The target is the sulfurtransferase TusE from Yersinia pestis: MLEFEGRIIDTDAQGYLKNSTDWSEALAPVLAEQEGITLTEPHWEVVRFVRAFYQEFNTSPAIRMLVKAMAQKYGEEKGNSRYLYRLFPKGPAKQATKIAGLPKPVKCI

The starting binder is an antibody Fv: VH: QVQLVQSGAEVKKPGASVKVSCKAFGYTFTLYPIHWVRQAPGQGLEWVGWIFVEFDLERYAQKFQGRVTMTRDTSISTAYMELSRLRSDDTAVYYCARQKSRIFGGDLDYWGQGTMVTVSS VL: DIQMTQSPSSVSASVGDRVTIACQASQSITNRLNWYQQRPGKAPQLLIYKASTLHSGVPSRFSGSGSGTDFTLTINSLQPEDFATYYCQQSYQSPRTFGGGTKLEIK

Modelled complex:
């Protein structure tokens, strides 16, 4: 549970939103703060990418997919594990998915 | 130099399956998604689905969900579309096409020559 | 699903004419619209992507405009080789969807 704009937002024990329709761009910084992250424009690039990926494939990207897809879109300077772990120290795929308000991957397809 | 070459025409009976191949030349096959689009005789274009070749990840139009499978073999730069439980209204030319954008899009810059699939009793 | 409506379904024109084809999406697709040309018996060919960007090798007499829901393909100074069917297609989301086509016939 977290409080946002006077409302209670349902989260699981790991901080994932229970209802994806609760997500907004205004909520994303609050979710990030619970992960110890202050969102910057580089973070937003990744969060928006993960949301676009989910919209297209109905699944969140695993770390290998995220690295390769980021490399294809933004070049190897941003499409590598070192860059992504600098932005999301506890795991780029996990943290970006959580901040993007998306469910845990059930399976990687 | 970029070219997509499809397998030849097929004649099938209702209830059968068909597997169409699409061999890619002149570019790095794994970097560009492949889409499948069909066109019934005298009709417009209908999107069947696509495969993100690098990750073997695919998405299908709802009307084909459960009957279509899209795969690839990266060792021979070939994409496949298999359509099962064929009906007469599946009679169409089936095209493979390469997505110009490497990630998200549907801007199809190179097309195969098409494969006529005829379903008749 | 996003429905794409093209108009007109067919048009007759003379060499040298200016022809305009409209495409309308059932919801906003931003600028994620493509135009294809299909000559009889041939595979489609990409003309324009992202609403207004000409694909490599496409003559400058072709142009595209629009965003959101309303889009236009314009052919300035029609040539004999432009006799074909034209399709719009949204690339905003899956499933990708095409317009019904506009057949361009030479008078």
């Amino acid at each position: 549970m977290l409080e946002f704009e006077g409302r209670i937002i349902d989260t699981d024990a790991q901080g994932y939103l229970k209802n994806s329709t609760d997500w907004s761009e205004a909520l994303a910084p609050v979710l990030a703060e619970q992960e110890g992250i202050t969102l910057t424009e580089p973070h937003w690039e990744v969060v928006r990418f993960v949301r676009a990926f989910y919209q297209e494939f109905n699944t969140s990207p695993a770390i290998r997919m995220l690295v390769k897809a980021m490399a294809q879109k933004y070049g190897e300077e941003k499409g590598n594990s070192r860059y992504l772990y600098r932005l999301f120290p506890k795991g780029p795929a996990k943290q970006a998915t959580k901040i993007a308000g998306l469910p845990k991957p059930v399976k990687c397809i | 130099q970029v070219q997509l070459v499809q397998s030849g025409a097929e004649v099938k009976k209702p209830g059968a399956s068909v597997k169409v191949s699409c061999k890619a030349f002149g570019y790095t096959f794994t970097l560009y998604p492949i889409h499948w689009v069909r066109q019934a005789p005298g009709q417009g274009l209908e999107w069947v689905g696509w495969i993100f070749v690098e990750f073997d990840l695919e998405r299908y139009a709802q009307k084909f969900q459960g009957r279509v499978t899209m795969t690839r073999d990266t060792s021979i730069s070939t994409a496949y579309m298999e359509l099962s439980r064929l009906r007469s209204d599946d009679t169409a030319v089936y095209y493979c096409a390469r997505q110009k954008s490497r990630i998200f899009g549907g801007d199809l810059d190179y097309w195969g020559q098409g494969t006529m699939v005829t379903v008749s009793s | 699903d996003i429905q794409m409506t093209q108009s007109p379904s067919s048009v007759s024109a003379s060499v040298g004419d200016r022809v305009t084809i409209a495409c309308q999406a059932s919801q906003s697709i931003t600028n994620r619209l493509n135009w294809y040309q299909q000559r009889p018996g041939k595979a489609p060919q990409l003309l324009i992507y992202k609403a207004s960007t000409l694909h490599s090798g496409v003559p400058s007499r072709f142009s595209g405009s629009g965003s959101g829901t309303d889009f236009t393909l314009t052919i300035n100074s029609l040539q004999p080789e432009d006799f074909a069917t034209y399709y719009c297609q949204q690339s905003y989301q899956s499933p990708r969807t095409f317009g019904g086509g506009t057949k361009l016939e030479i008078k």

The site is mostly helical, with a hydrophobic patch (F49, F53, F57, M65, A69) and polar residues including E56, K68 and Q72. At the start, CDR-H2 and CDR-H3 cover the patch, while CDR-L3 reaches E56. Binder residues are marked VH or VL and numbered sequentially along each chain; unmarked residues belong to the target. All structures and binding changes here come from computation, not experiment.

## Candidate 1

VH L31 grazes Q72, and VH V53 has no steady contact. What follows from L to K at VH position 31 and V to A at VH position 53?

Computed binding goes up slightly, and this becomes the reference, the design that later candidates build on. Neither new residue holds the target, so any benefit is probably indirect. Elsewhere, VH D56 gains a backbone hydrogen bond to K107, while VH E54 loses its salt bridge with K68.

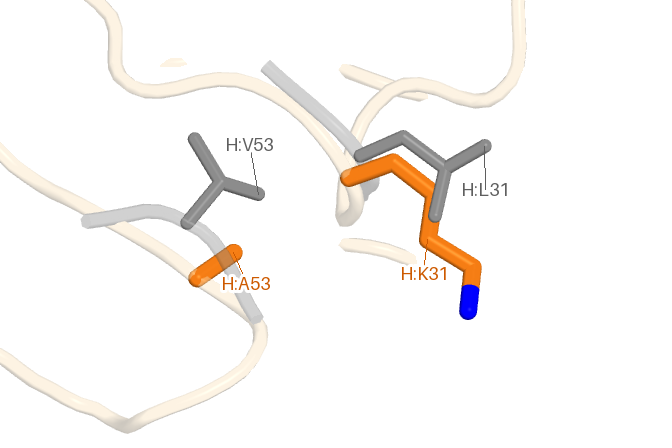
VH L31 to K and V53 to A, with the old binder overlaid on the new pose; old side chains are gray, new ones orange and target residues blue, though none is near enough to appear here. The close-ups each come from a single predicted structure, whose polar contacts are dashed; the text follows the consensus of the predictions, so the two can differ.

## Candidate 2

VH Q99 brushes E56, while VH R102 has no stable partner. What about Q to R at VH position 99 with R to G at VH position 102?

Computed binding holds about level, and the reference stays. VH R99 forms a salt bridge with E56, but VH F55 loses M65, which may offset it.

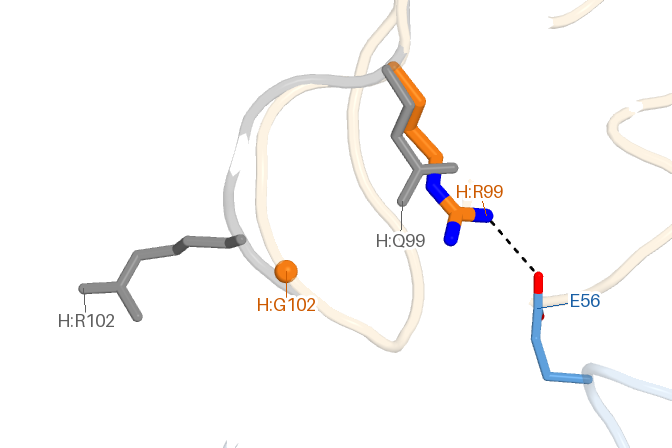
VH Q99 to R and R102 to G near E56, with the old binder overlaid on the new pose.

## Candidate 3

VH E54 rests against K68, VH I103 touches F57 and A69, and VL R96 pairs with E56. How do E to D at VH position 54, I to L at VH position 103 and R to K at VL position 96 fare?

They nudge computed binding up, and all are carried forward. VH D54 makes a salt bridge and backbone hydrogen bond with K68, plus a hydrogen bond to Q72. VH L103 meets F49 and A69, and VL K96 keeps the E56 bridge. The shorter acid may fit better, though its effect is not isolated.

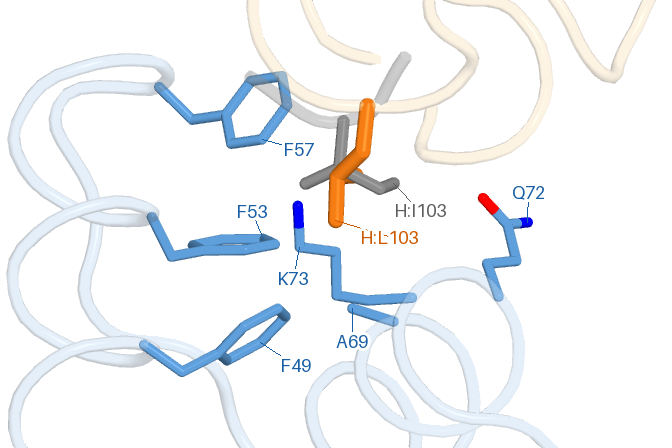
VH I103 to L among F49, F53, F57, A69, Q72 and K73.

## Candidate 4

VH G105 skims E56, and VL Q93 skims Q55. What comes of G to D at VH position 105 and Q to N at VL position 93?

Computed binding hardly moves, so neither is kept. VL N93 settles against Q55, while VH D105 finds no lasting partner, plausibly because E56 is also acidic.

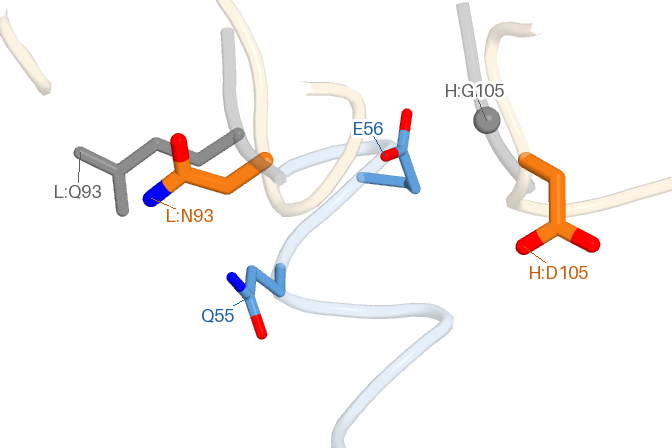
VL Q93 to N and VH G105 to D, with Q55 and E56.

## Candidate 5

VH F104 nestles among F49, A52, F53, E56 and F57, while VH G105 just reaches E56. What happens with F to L at VH position 104 and G to I at VH position 105?

Computed binding goes down, and the reference stands. VH L104 gives up A52, which VH I105 picks up. Leucine may fill this aromatic patch less well than a ring, although the branched isoleucine could also strain the loop.

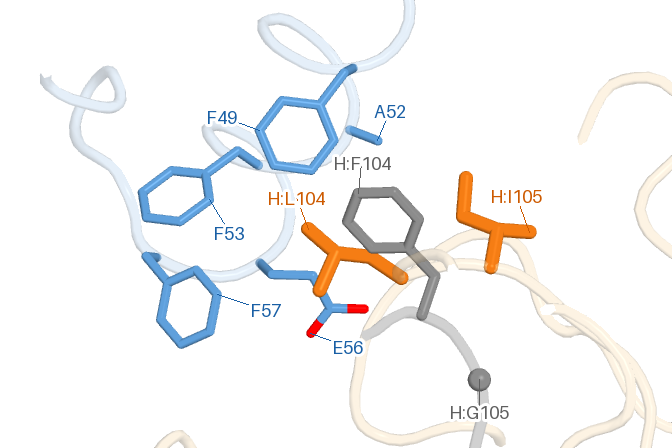
VH F104 to L and G105 to I against F49, A52, F53, E56 and F57.

## Candidate 6

VH W50 and VH F52 both lean on F57. What is the effect of W to V at VH position 50 with F to W at VH position 52?

The pair leaves computed binding about the same and is dropped. VH V50 loses contact, while VH W52 spreads across F53, F57 and A69. The larger ring may compensate for its shrunken neighbour.

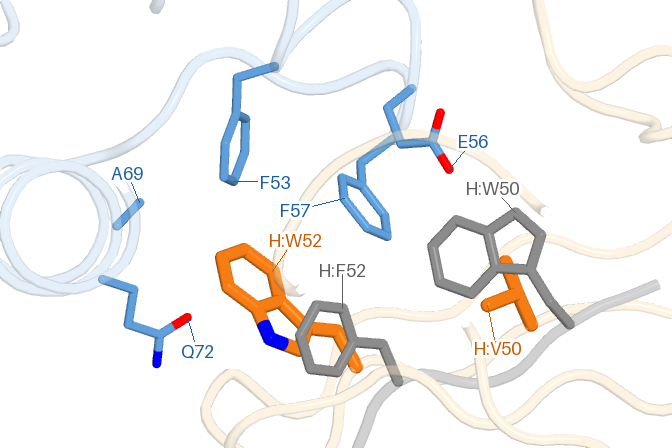
VH F52 to W and W50 to V, with F53, E56, F57, A69 and Q72.

## Candidate 7

VH W50 touches F57, VH D54 bonds to K68 and Q72, and VH R102 grazes Q72. Where do W to H at VH position 50, D to A at VH position 54 and R to W at VH position 102 lead?

Computed binding goes down, and none is kept. VH H50 contacts E56 and F57, and VH W102 covers F49, A69, Q72 and K73. VH A54, however, loses the aspartate's polar bonds, which may outweigh the added packing.

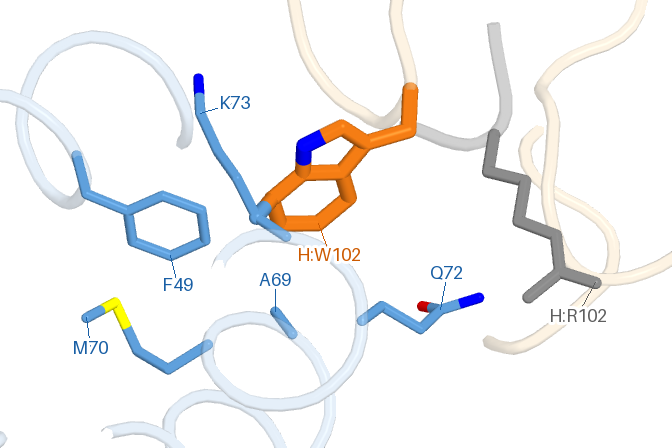
VH R102 to W beside F49, A69, M70, Q72 and K73.

## Candidate 8

VH D54 engages K68 and Q72, whereas VH L108 has no steady contact. Does D to E at VH position 54 with L to M at VH position 108 matter?

Computed binding is essentially unchanged, as is the reference. VH M108 stays off the target, and VH E54 keeps the K68 salt bridge, suggesting that either acid can serve.

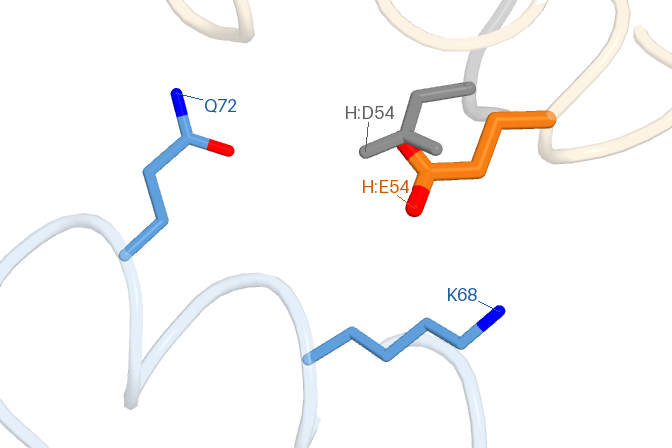
VH D54 to E beside K68 and Q72.

## Candidate 9

VH K31 brushes Q72, VH L57 meets F57, and VH L103 sits against F49 and A69. What results from K to L at VH position 31, L to Y at VH position 57 and L to K at VH position 103?

Computed binding goes down sharply, and the candidate is discarded. With no reliable pose, its contacts cannot be read. Placing a charged lysine on the hydrophobic patch is one plausible cause, and crowding by the tyrosine another.

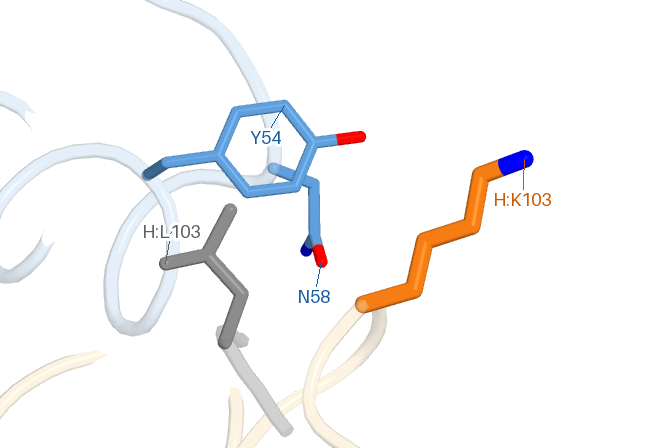
VH L103 to K with target Y54 and N58, the old binder overlaid on the new pose.

## Candidate 10

VH D54 holds K68 and Q72, while VH D107 lacks a stable target partner. What about D to E at VH position 54 alongside D to R at VH position 107?

There is little change in computed binding, so the reference remains. VH E54 keeps the hydrogen bonds without the salt bridge. VH R107 makes no steady contact, which may explain why the charge reversal is tolerated.

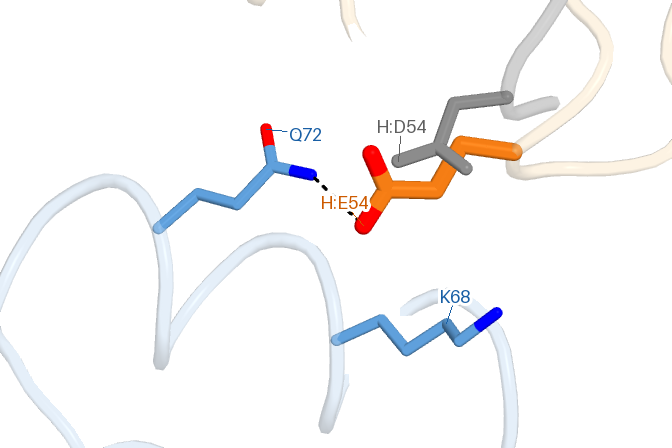
VH D54 to E, shown with K68 and Q72.

## Candidate 11

VH D54 bonds to K68 and Q72, and VH L57 lies against F57. How does the binder respond to D to G at VH position 54 and L to I at VH position 57?

Computed binding goes far down, and both are dropped. The binder cannot be placed with confidence. Glycine removes the acid and may loosen CDR-H2, though isoleucine's different branching could contribute.

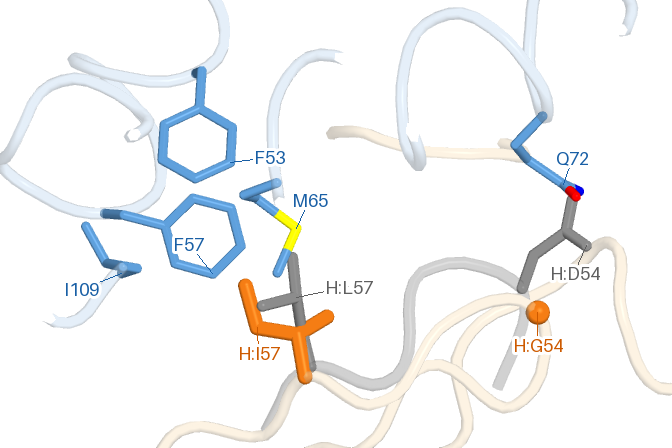
VH L57 to I and D54 to G with F53, F57, M65, Q72 and I109, the old binder overlaid on the new pose.

## Candidate 12

VL S94 makes only glancing contact with E56. What does S to A at VL position 94 do alone?

It leaves computed binding about level and is not adopted. VL A94 has no steady contact, so the serine hydroxyl appears to add little in this reference.

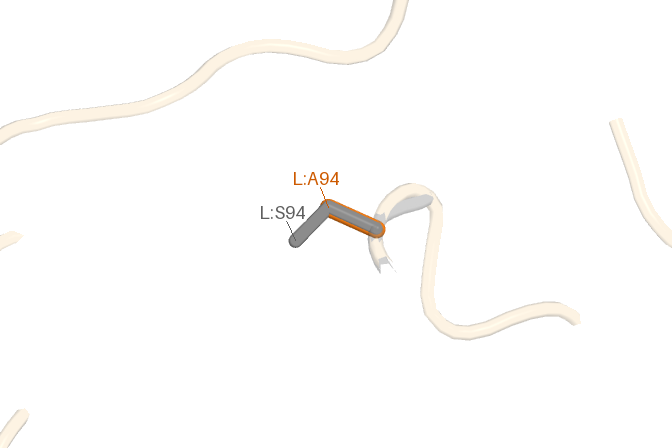
VL S94 to A, with the old binder overlaid on the new pose and no target residue close enough to draw.

## Candidate 13

VH K31 skims Q72, VH D54 bonds to K68 and Q72, and VH F55 touches F53, M65, K68, A69 and Q72. What follows from K to E at VH position 31, D to Y at VH position 54 and F to H at VH position 55?

Computed binding goes down, leaving the reference in place. The pose is too uncertain to interpret, but losing both the acid and a well-packed phenyl ring is a likely cost.

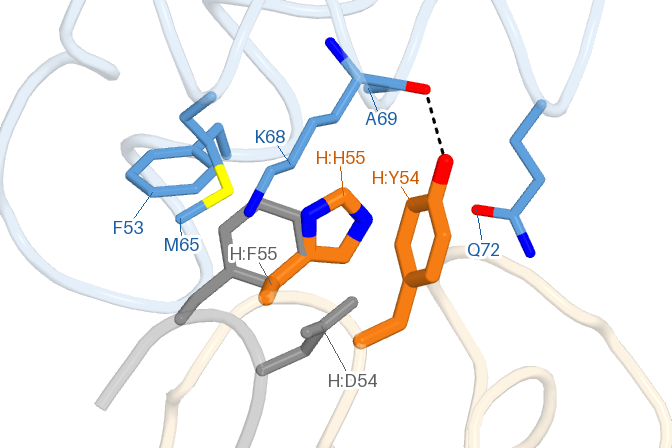
VH F55 to H and D54 to Y among F53, M65, K68, A69 and Q72.

## Candidate 14

VH F52 and VH L57 each contact F57. What happens with F to T at VH position 52 and L to M at VH position 57?

Computed binding stays roughly where it is, and neither is retained. Both new residues still touch F57, and VH M57 also reaches M65, perhaps making up for the lost ring.

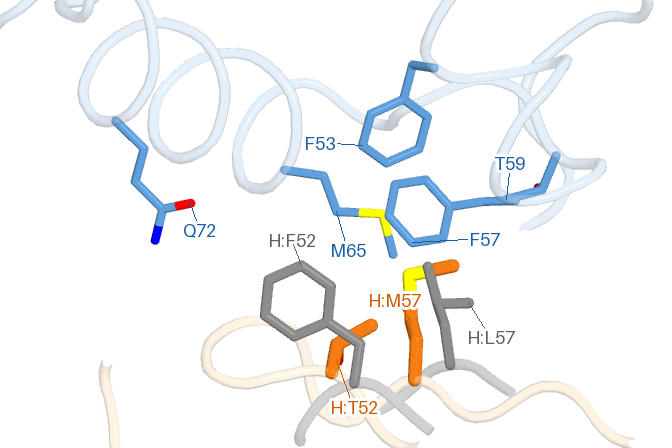
VH L57 to M and F52 to T, with F53, F57, T59, M65 and Q72.

## Candidate 15

VH W50 rests on F57, and VL Y92 makes a backbone hydrogen bond to Q55. How do W to E at VH position 50 and Y to Q at VL position 92 fare?

Computed binding goes up, making this the new reference. VH E50 still touches F57, while VL Q92 only brushes Q55 and E56. Packing is gained nearby: VH L57 on F53, VH R59 on F57 and VL Q93 on E56. Removing bulky rings may let the loops settle, but neither mutation can be credited alone.

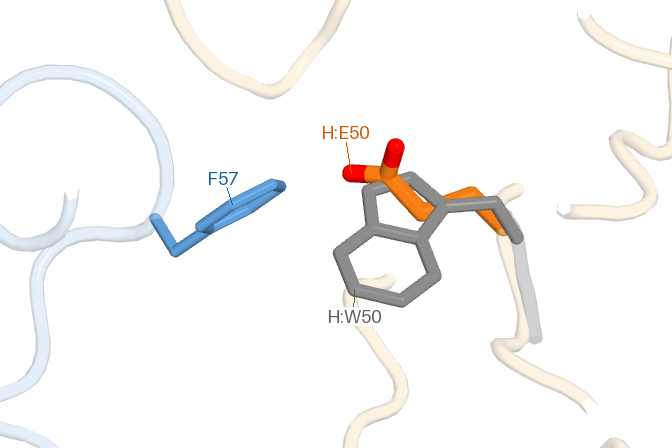
VH W50 to E beside F57, with the old binder overlaid on the new pose.

## Candidate 16

VL Q93 now lies against E56, while VL P95 has no steady contact. What comes of Q to N at VL position 93 and P to F at VL position 95?

They send computed binding steeply down and are discarded. No trustworthy pose emerges. Since the same asparagine is tolerated in candidate 4, suspicion falls on losing the proline, which may shape CDR-L3.

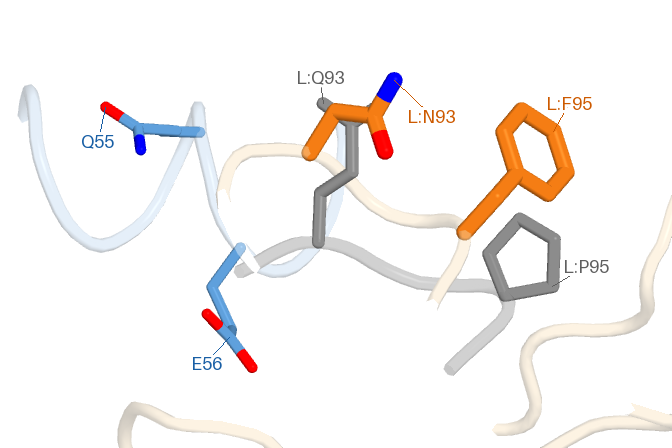
VL Q93 to N and P95 to F near Q55 and E56.

## Candidate 17

VH F52 touches F57, VH F104 sits in the aromatic patch, and VL K96 forms a salt bridge with E56. What is the effect of F to N at VH position 52, F to Y at VH position 104 and K to Y at VL position 96?

Computed binding goes down a long way, and the reference holds. The binder's placement is uncertain, so contacts offer no explanation. Added polarity at the patch and loss of the charge facing E56 could each be responsible.

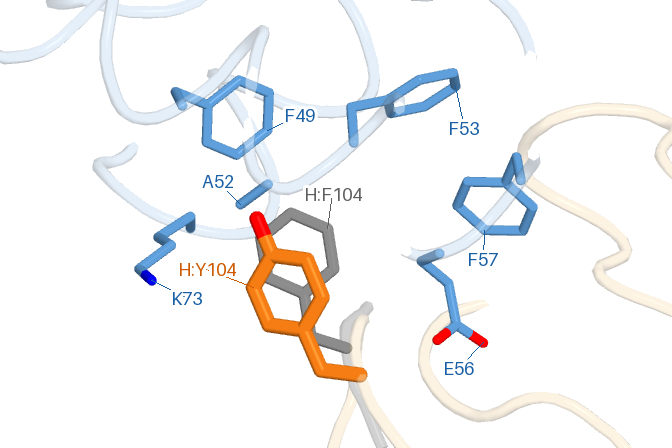
VH F104 to Y among F49, A52, F53, E56, F57 and K73.

## Candidate 18

In the current reference, VH G105 makes a backbone hydrogen bond to E56. What does G to H at VH position 105 do?

Computed binding goes up, and the mutation joins the reference. VH H105 keeps the backbone bond and adds a side-chain hydrogen bond and packing with E56, although VL R32 loses its salt bridge there. Histidine can donate a hydrogen bond to the carboxylate, which probably suits this spot better than the aspartate or isoleucine tried earlier.

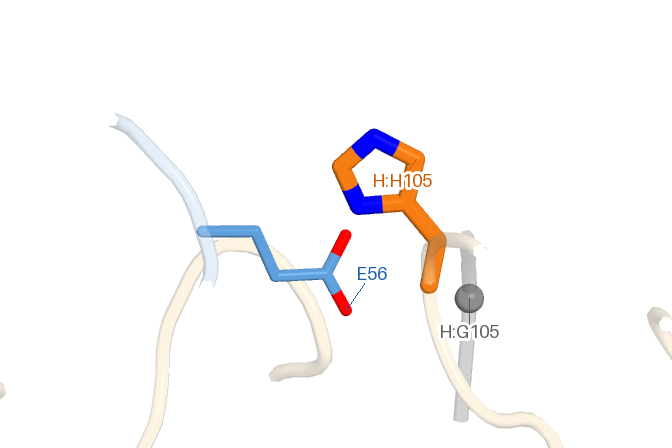
VH G105 to H beside E56.

## Candidate 19

VH K31 grazes Q72, while VH D54 and VH D56 form salt bridges with K68 and R64 respectively. Where do K to Q at VH position 31, D to E at VH position 54 and D to Y at VH position 56 lead?

Computed binding goes down sharply, and none is kept. Both bridges vanish: VH E54 hydrogen-bonds to Q72 instead, and VH Q31 and VH Y56 have no lasting contact. Glutamate is tolerated in candidates 8 and 10, so replacing VH D56 is the likelier cause.

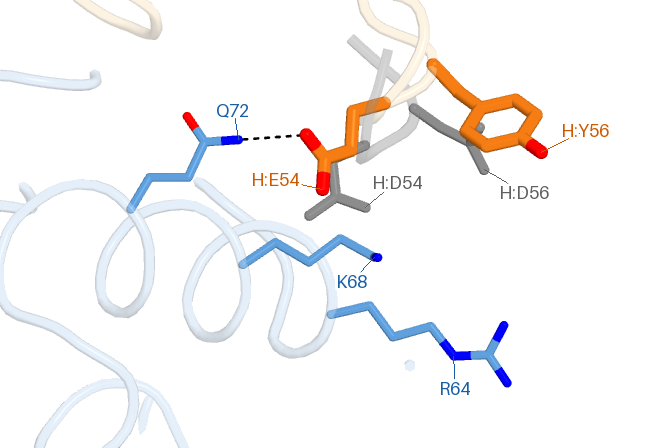
VH D54 to E and D56 to Y, with R64, K68 and Q72.

## The resulting design

Candidate 18 is the best overall, combining the mutations of candidates 1, 3, 15 and 18. Its computed binding is far above that of the start, and its predicted interface is moderately confident.

Its sequence is: VH: QVQLVQSGAEVKKPGASVKVSCKAFGYTFTKYPIHWVRQAPGQGLEWVGEIFADFDLERYAQKFQGRVTMTRDTSISTAYMELSRLRSDDTAVYYCARQKSRLFHGDLDYWGQGTMVTVSS VL: DIQMTQSPSSVSASVGDRVTIACQASQSITNRLNWYQQRPGKAPQLLIYKASTLHSGVPSRFSGSGSGTDFTLTINSLQPEDFATYYCQQSQQSPKTFGGGTKLEIK

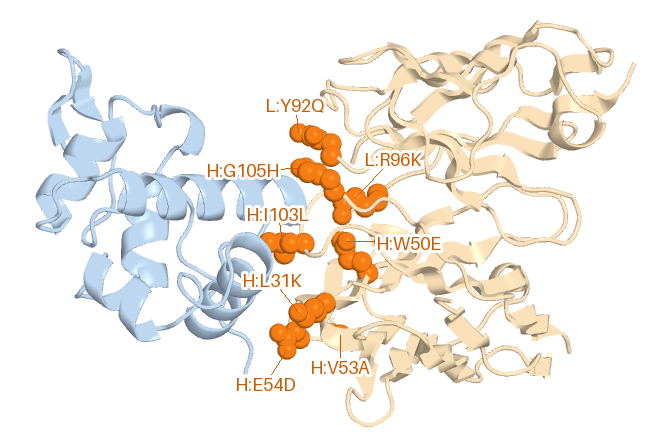
The whole final complex, with the target pale blue, the binder pale orange and side chains that differ from the start as orange spheres.

The predictions favor hydrophobic side chains over the target's central patch. VH F104 and VH L103 cover the region around F49 and F57, while VH F55 and VH L57 extend that cover to M65. VH positions 50 and 52 also touch F57 but appear more forgiving, and tryptophan is not needed at VH position 50.

Around the patch, the predictions favor complementary polar groups: acids at VH positions 54 and 56 facing K68 and R64, and histidine at VH position 105 with a positive residue at VL position 96 facing E56.

What to avoid is inferred from combined mutations and is therefore less certain. Computed binding goes down in candidates that remove either of those acids, put a charge at VH position 103, replace VH F55 or VH F104, or give up VL P95 or the positive charge at VL position 96.